The target is an anti-sigma factor antagonist from Succinatimonas, possibly a single domain of it.

Target sequence: MKITPENFEKYTILTVEGRVDATTAETFYTQTAEFLEKDNKPLLLDFSNLEYISSAGLRSVLKIAKNCQTKHLFFACFALQKPVADVFKFSGFNTIIKIFADKDSAIASLTC

Starting minibinder sequence: MSREENKEILKRLLPKLMKIIKKFLSTSGEEGEKAEEELGEIIIEFAIALAEYFGGKRPYFAV

A model of the two together, with the target as the first chain:
Amino acid sequence: MKITPENFEKYTILTVEGRVDATTAETFYTQTAEFLEKDNKPLLLDFSNLEYISSAGLRSVLKIAKNCQTKHLFFACFALQKPVADVFKFSGFNTIIKIFADKDSAIASLTC
Amino acid sequence: MSREENKEILKRLLPKLMKIIKKFLSTSGEEGEKAEEELGEIIIEFAIALAEYFGGKRPYFAV
């Protein structure tokens, strides 16, 4: 699992690559929390290279969402691959976590 | 366990999962910690039932 930050003036994009499972979920959460604490900006997760997410990974996404909500920061995920998108759909996470088809859609949602 | 049996398990668990997620997101302190523990238990149960319902076609869940 690899996390690559791209820090913009008004938001941060974190690209998550590989697998978020029981062995990586805590690292995923702690690294993401560190970026939130440092930058305190809207957070977008690029899941285009995320191949797998377990129940531990879904729990980490919820912890990130709670962290953002507490800080009053926008949080969304985008570009989910079909297997991961199905996990979100069947678990109902797509009704709780903002999910966008692509990066441009996610960024556009920041401007009201 | 049959697909129909797993479907019934999912129908029972999904409302519970959504309820505990909403509670977890909206609470803090001791109540939030209790919600997180309950979330951890329910989400694993749900994940197992979901994987079995699809007959392992999408191997995305382990503990």

All structures and binding effects described here were computed, and none was measured.

The first candidate carried I44S in the binder's second helix, where Ile44 only grazed the target's Ser55. It was predicted to bind more tightly and became the template. Ser44 touched Ser55 just as lightly, while the binder's Ala62 gained a backbone hydrogen bond to the target's Tyr52. The smaller side chain may have let the nearby tail settle, though the contacts at position 44 did not explain the gain.

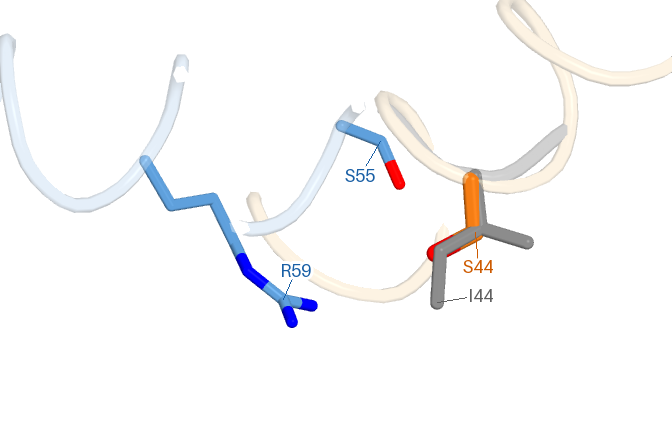
I44S near Ser55 and Arg59, with the old side chain in gray, the new one in orange and target residues in blue. Only one of the repeated predictions is pictured each time, with dashes for its possible hydrogen bonds; some don't hold up in repeat predictions, and the text doesn't count them.

Next came I43L with Y60E. Ile43, in the second helix, lay against the target's Ser55, Leu58, Arg59 and Phe93, and Tyr60, in the tail, against its Tyr52, Pro83 and Val87. The pair was predicted to be helpful and was kept. Leu43 met the same partners, whereas Glu60 merely brushed Tyr52. Leucine's shape may have fitted better, but neither substitution could be credited alone.

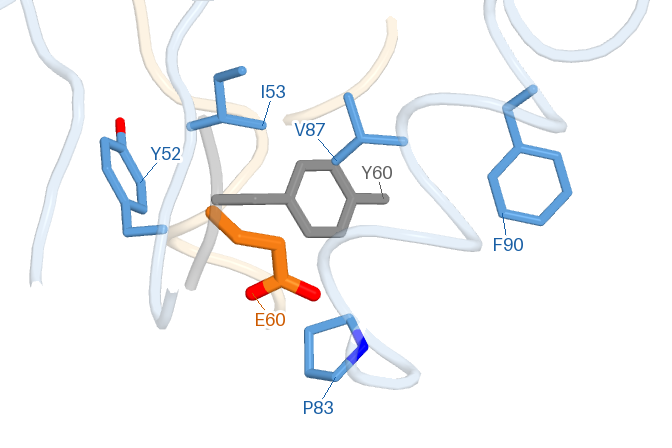
Y60E beside the target's Tyr52, Pro83 and Val87.

L14F and V63N followed. Leu14, in the first helix, rested on the target's Ser91, and the terminal Val63 skimmed its Tyr52. Tighter binding was predicted, and both entered the template. Phe14 lay on the target's Gly92, while Asn63 had no lasting contact. Glycine leaves backbone exposed that a flat ring can cover, a plausible but unisolated source of the gain.

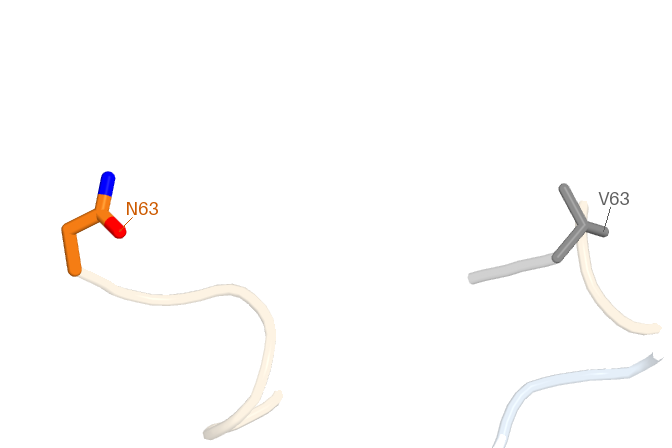
V63N, with the old binder laid onto the new pose and no target residue close enough to draw.

The next candidate combined F14K and M18Q in the first helix, where Phe14 covered the target's Gly92 and Met18 its Gly92 and Ile96. It was predicted to bind far more weakly and was dropped. Lys14 only brushed the target from Lys89 to Gly92, and Gln18 only grazed Gly92 and Thr95. Making both neighbors polar probably removed the nonpolar cover from this patch.

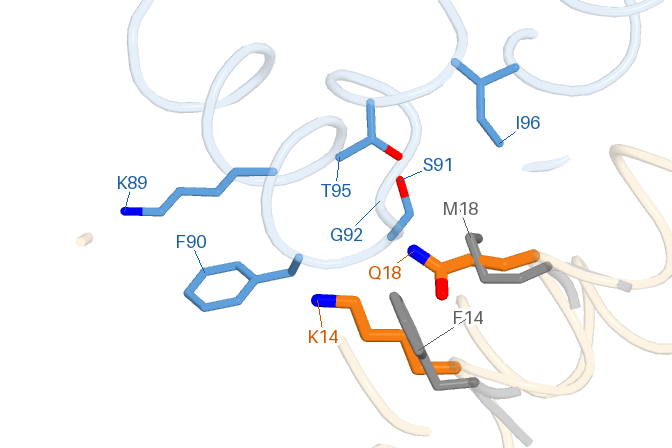
F14K and M18Q near the target's Lys89 to Gly92, Thr95 and Ile96.

M18I was then paired with L43I. Met18 touched the target's Gly92 and Ile96, and Leu43 its Ser55, Leu58, Arg59 and Phe93. The combination was predicted to be harmful, so the template stood. Ile18 lost Ile96, and Ile43 no longer packed against Arg59. Isoleucine branches close to the backbone and may have fitted less well at either site.

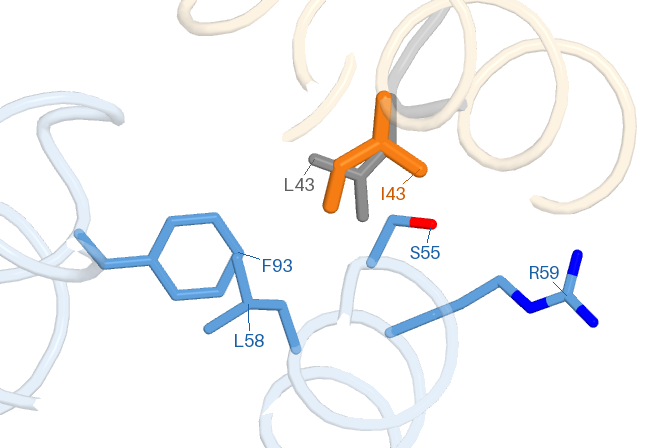
L43I among the target's Ser55, Leu58, Arg59 and Phe93.

G40A and R58A altered two lightly engaged residues: Gly40 of the second helix, near the target's Arg59, and Arg58 of the tail, near its Pro83 and Val87. They were predicted to be harmless but brought no gain and were not kept. Ala40 leaned on Arg59, and Ala58 made no stable contact. Either both mattered little or their effects canceled.

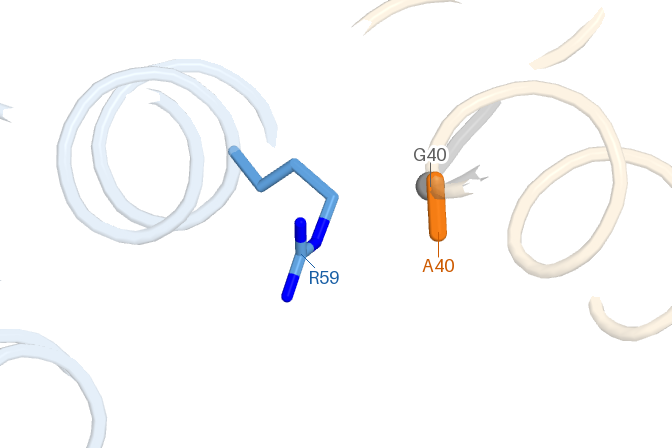
G40A next to the target's Arg59.

F24D replaced a first-helix residue that lay across the target's Leu62, Lys63 and Lys66 and made a backbone hydrogen bond to Lys66. Much weaker binding was predicted, and the candidate was discarded. It could not be placed reliably on the target, so its contacts were unknown. Aspartate might seem to suit nearby lysines, but the ring probably served to cover Leu62 and the lysines' hydrocarbon stems, which a short, charged side chain cannot do.

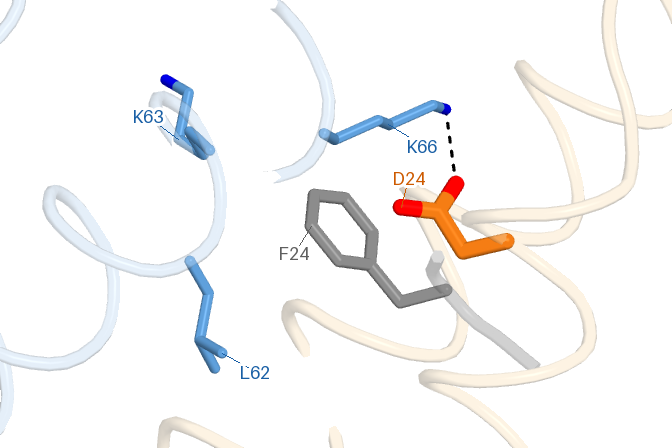
F24D by the target's Leu62, Lys63 and Lys66.

Another candidate carried G40Q and R58M, again where Gly40 grazed the target's Arg59 and Arg58 its Pro83 and Val87. Predicted binding was about the same, and the template stayed. Gln40 rested on Arg59, Met58 reached the target's Val87 and Phe90, and the binder's Glu36 formed a salt bridge with Arg59. However, the binder's Leu43 lost the target's Leu58 and its Phe46 lost Phe90, so gains at the edge may have been offset in the center.

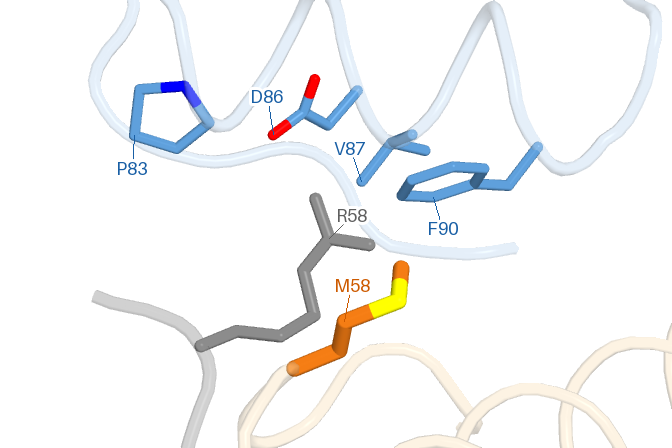
R58M near the target's Pro83, Asp86, Val87 and Phe90.

M18Y and F54Y introduced tyrosines where Met18 touched the target's Gly92 and Ile96, and where Phe54, in the second helix, touched its Phe90. The pair was predicted to be very harmful and was rejected. Tyr18 kept Ile96 but lost Gly92, and Tyr54 still met Phe90. A rigid ring at 18 or a poorly accommodated hydroxyl at 54 could have been responsible, but these modest contact changes did not explain so large a loss.

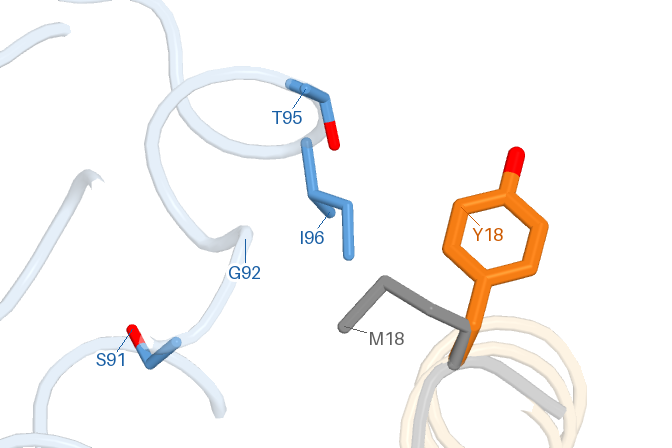
M18Y near the target's Ser91, Gly92, Thr95 and Ile96.

M18Q was then tested alone, removing methionine's contact with the target's Gly92 and Ile96. It was predicted to be harmless, and the template was unchanged. Gln18 hydrogen-bonded to the backbone of the target's Ser91, which the binder's Phe14 now also touched. A flexible polar residue was thus tolerated, suggesting that the earlier loss with F14K came from Lys14, alone or in combination with Gln18.

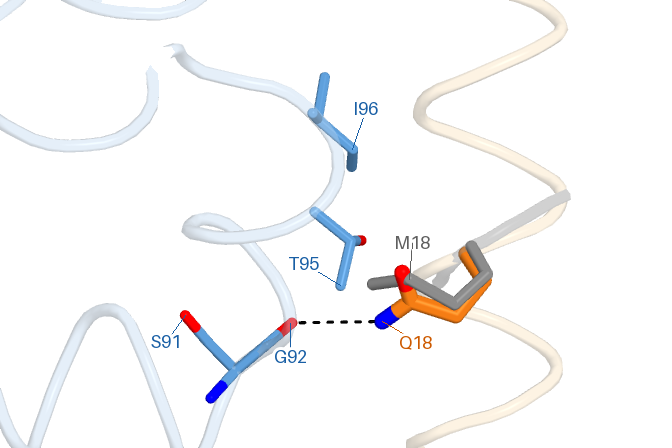
M18Q near the target's Ser91, Gly92, Thr95 and Ile96.

E4K in the first helix and P59A in the tail changed residues with no regular target contact. Their predicted effect was neutral, and neither was retained. The new residues also stayed clear of the target, which probably explained the indifference.

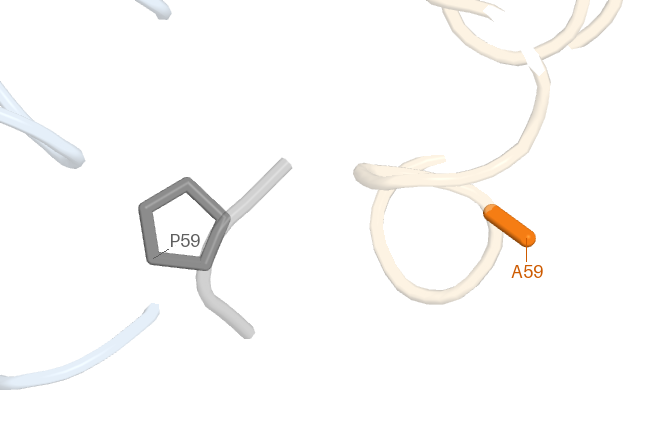
P59A, with the old binder laid onto the new pose and no target residue within drawing range.

A47L came with F61L. Ala47, in the second helix, scarcely reached the target's Ser55, and Phe61, in the tail, lay on its Tyr52. This candidate was predicted to bind more tightly and became the template. Leu47 packed against the target's Ser55 and Leu58, probably filling space that alanine left empty. Leu61 touched the target's Val87 and made backbone hydrogen bonds with Tyr52 and Ser55, while the binder's Arg58 gained a salt bridge to the target's Asp86. Either substitution could have contributed.

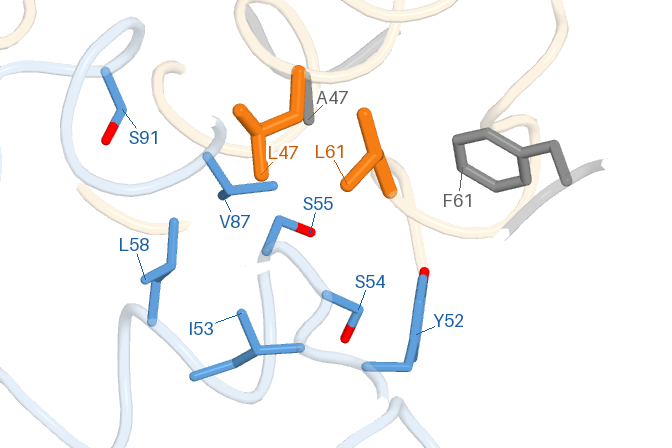
A47L and F61L near the target's Tyr52, Ser55, Leu58 and Val87, with the old binder laid onto the new pose.

I9R and A62I followed. Ile9, in the first helix, had no consistent contact, and Ala62 lightly touched the target's Tyr52 and Ser55. Little change in binding was predicted, and both were left out. Arg9 stayed off the target and Ile62 only skimmed Tyr52 and Pro83, so neither appeared to add useful packing.

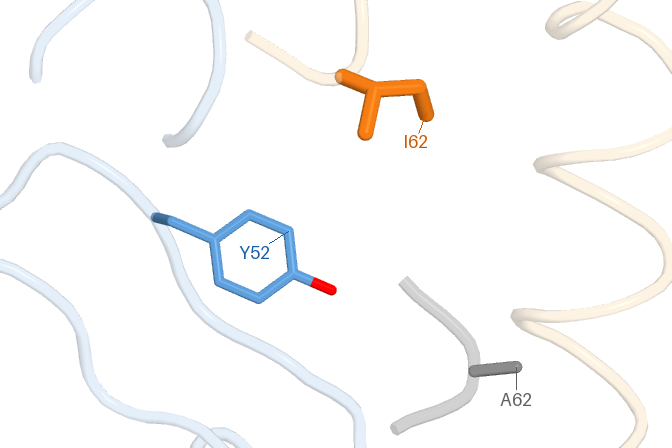
A62I beside the target's Tyr52, with the old binder laid onto the new pose.

S44V was combined with L61F. Ser44 grazed the target's Ser55, while Leu61 touched its Val87 and hydrogen-bonded through the backbone to Tyr52 and Ser55. The pair was predicted to be harmless, without displacing the template. Val44 still only grazed Ser55, Phe61 kept just the Ser55 bond, and the binder's Glu36 gained a salt bridge to the target's Arg59. That backbone bond evidently did not require leucine.

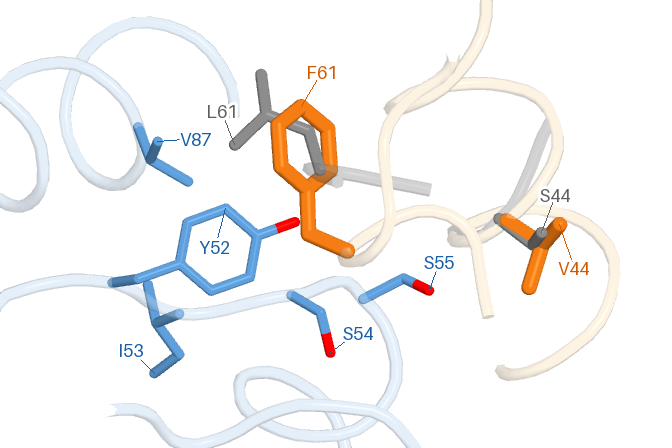
S44V and L61F near the target's Tyr52, Ser55 and Val87.

F46T changed a second-helix residue that rested on the target's Phe90 and Ser91. Weaker binding was predicted, and it was not adopted. Thr46 made no persistent contact, and the binder's Phe14 and Met18 both lost the target's Gly92. The large ring therefore seemed both to cover Phe90 and to support the first helix's packing.

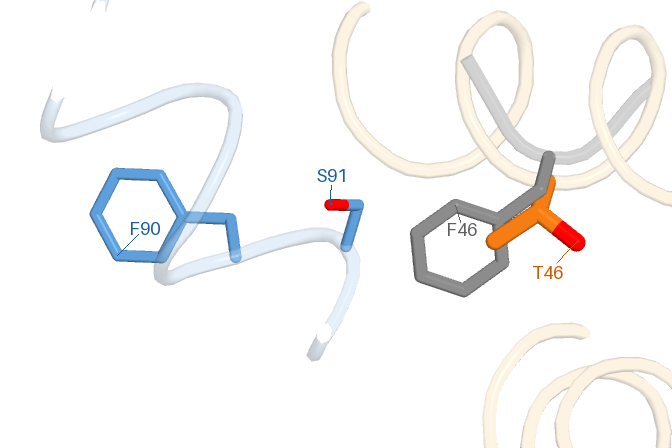
F46T facing the target's Phe90 and Ser91.

K11E and S44V altered Lys11, a first-helix residue away from the interface, and Ser44, which brushed the target's Ser55. The prediction was essentially unchanged, so the template remained. Glu11 stayed out of contact and Val44 still brushed Ser55. The salt bridge from the binder's Arg58 to the target's Asp86 disappeared, suggesting that it contributed little.

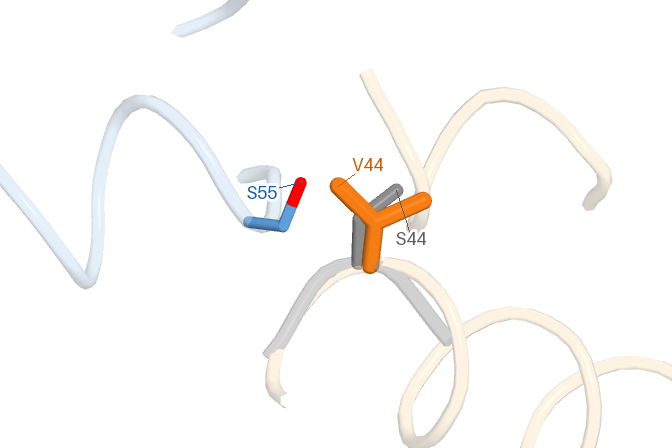
S44V next to the target's Ser55.

L61F was also tried alone, at the tail residue that touched the target's Val87 and made backbone hydrogen bonds with Tyr52 and Ser55. It was predicted to be harmless, and Leu61 stayed in the template. Phe61 preserved all these interactions. Since restoring phenylalanine cost nothing evident, the earlier gain from A47L with F61L most likely came from Leu47.

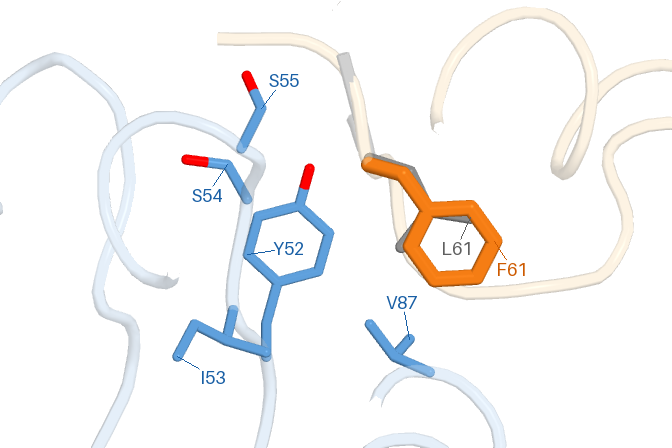
L61F near the target's Tyr52, Ser55 and Val87.

The best design overall carried L14F, I43L, I44S, A47L, Y60E, F61L and V63N. It had a confidently modelled interface and was predicted to bind far more tightly than the starting design.

Final sequence: MSREENKEILKRLFPKLMKIIKKFLSTSGEEGEKAEEELGEILSEFLIALAEYFGGKRPELAN

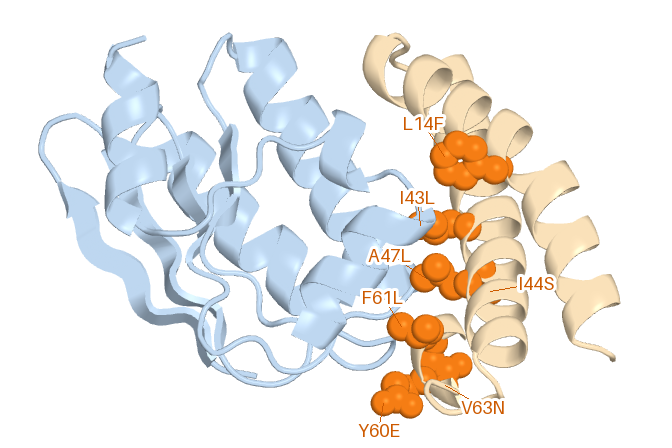
The final complex, with the target in pale blue, the binder in pale orange and side chains that differ from the start as orange spheres.

For this target, the predictions favored broad nonpolar coverage. The clearest cases were the binder's Phe24, across the target's Leu62, Lys63 and Lys66, and its Phe46, on Phe90 and Ser91. Leucine was favored at binder position 47, against the target's Ser55 and Leu58. Leu43 beside it and Phe14 over the target's Gly92 were also favored, although each was tested only with other substitutions. The binder's Ile21, Leu25, Leu39 and Leu50 completed this surface but were never varied.

The edges were more permissive in the predictions. Binder position 18 accepted methionine or glutamine, and 61 accepted leucine or phenylalanine while its backbone bonded to the target's Ser55. Serine was preferred to isoleucine at 44, where valine also seemed tolerated. Extra salt bridges and changes away from the interface brought no evident gain. The predictions argued most clearly against aspartate at 24 and threonine at 46 and, on evidence from paired substitutions, against lysine at 14, isoleucines at 18 and 43 together, and tyrosines at 18 and 54 together.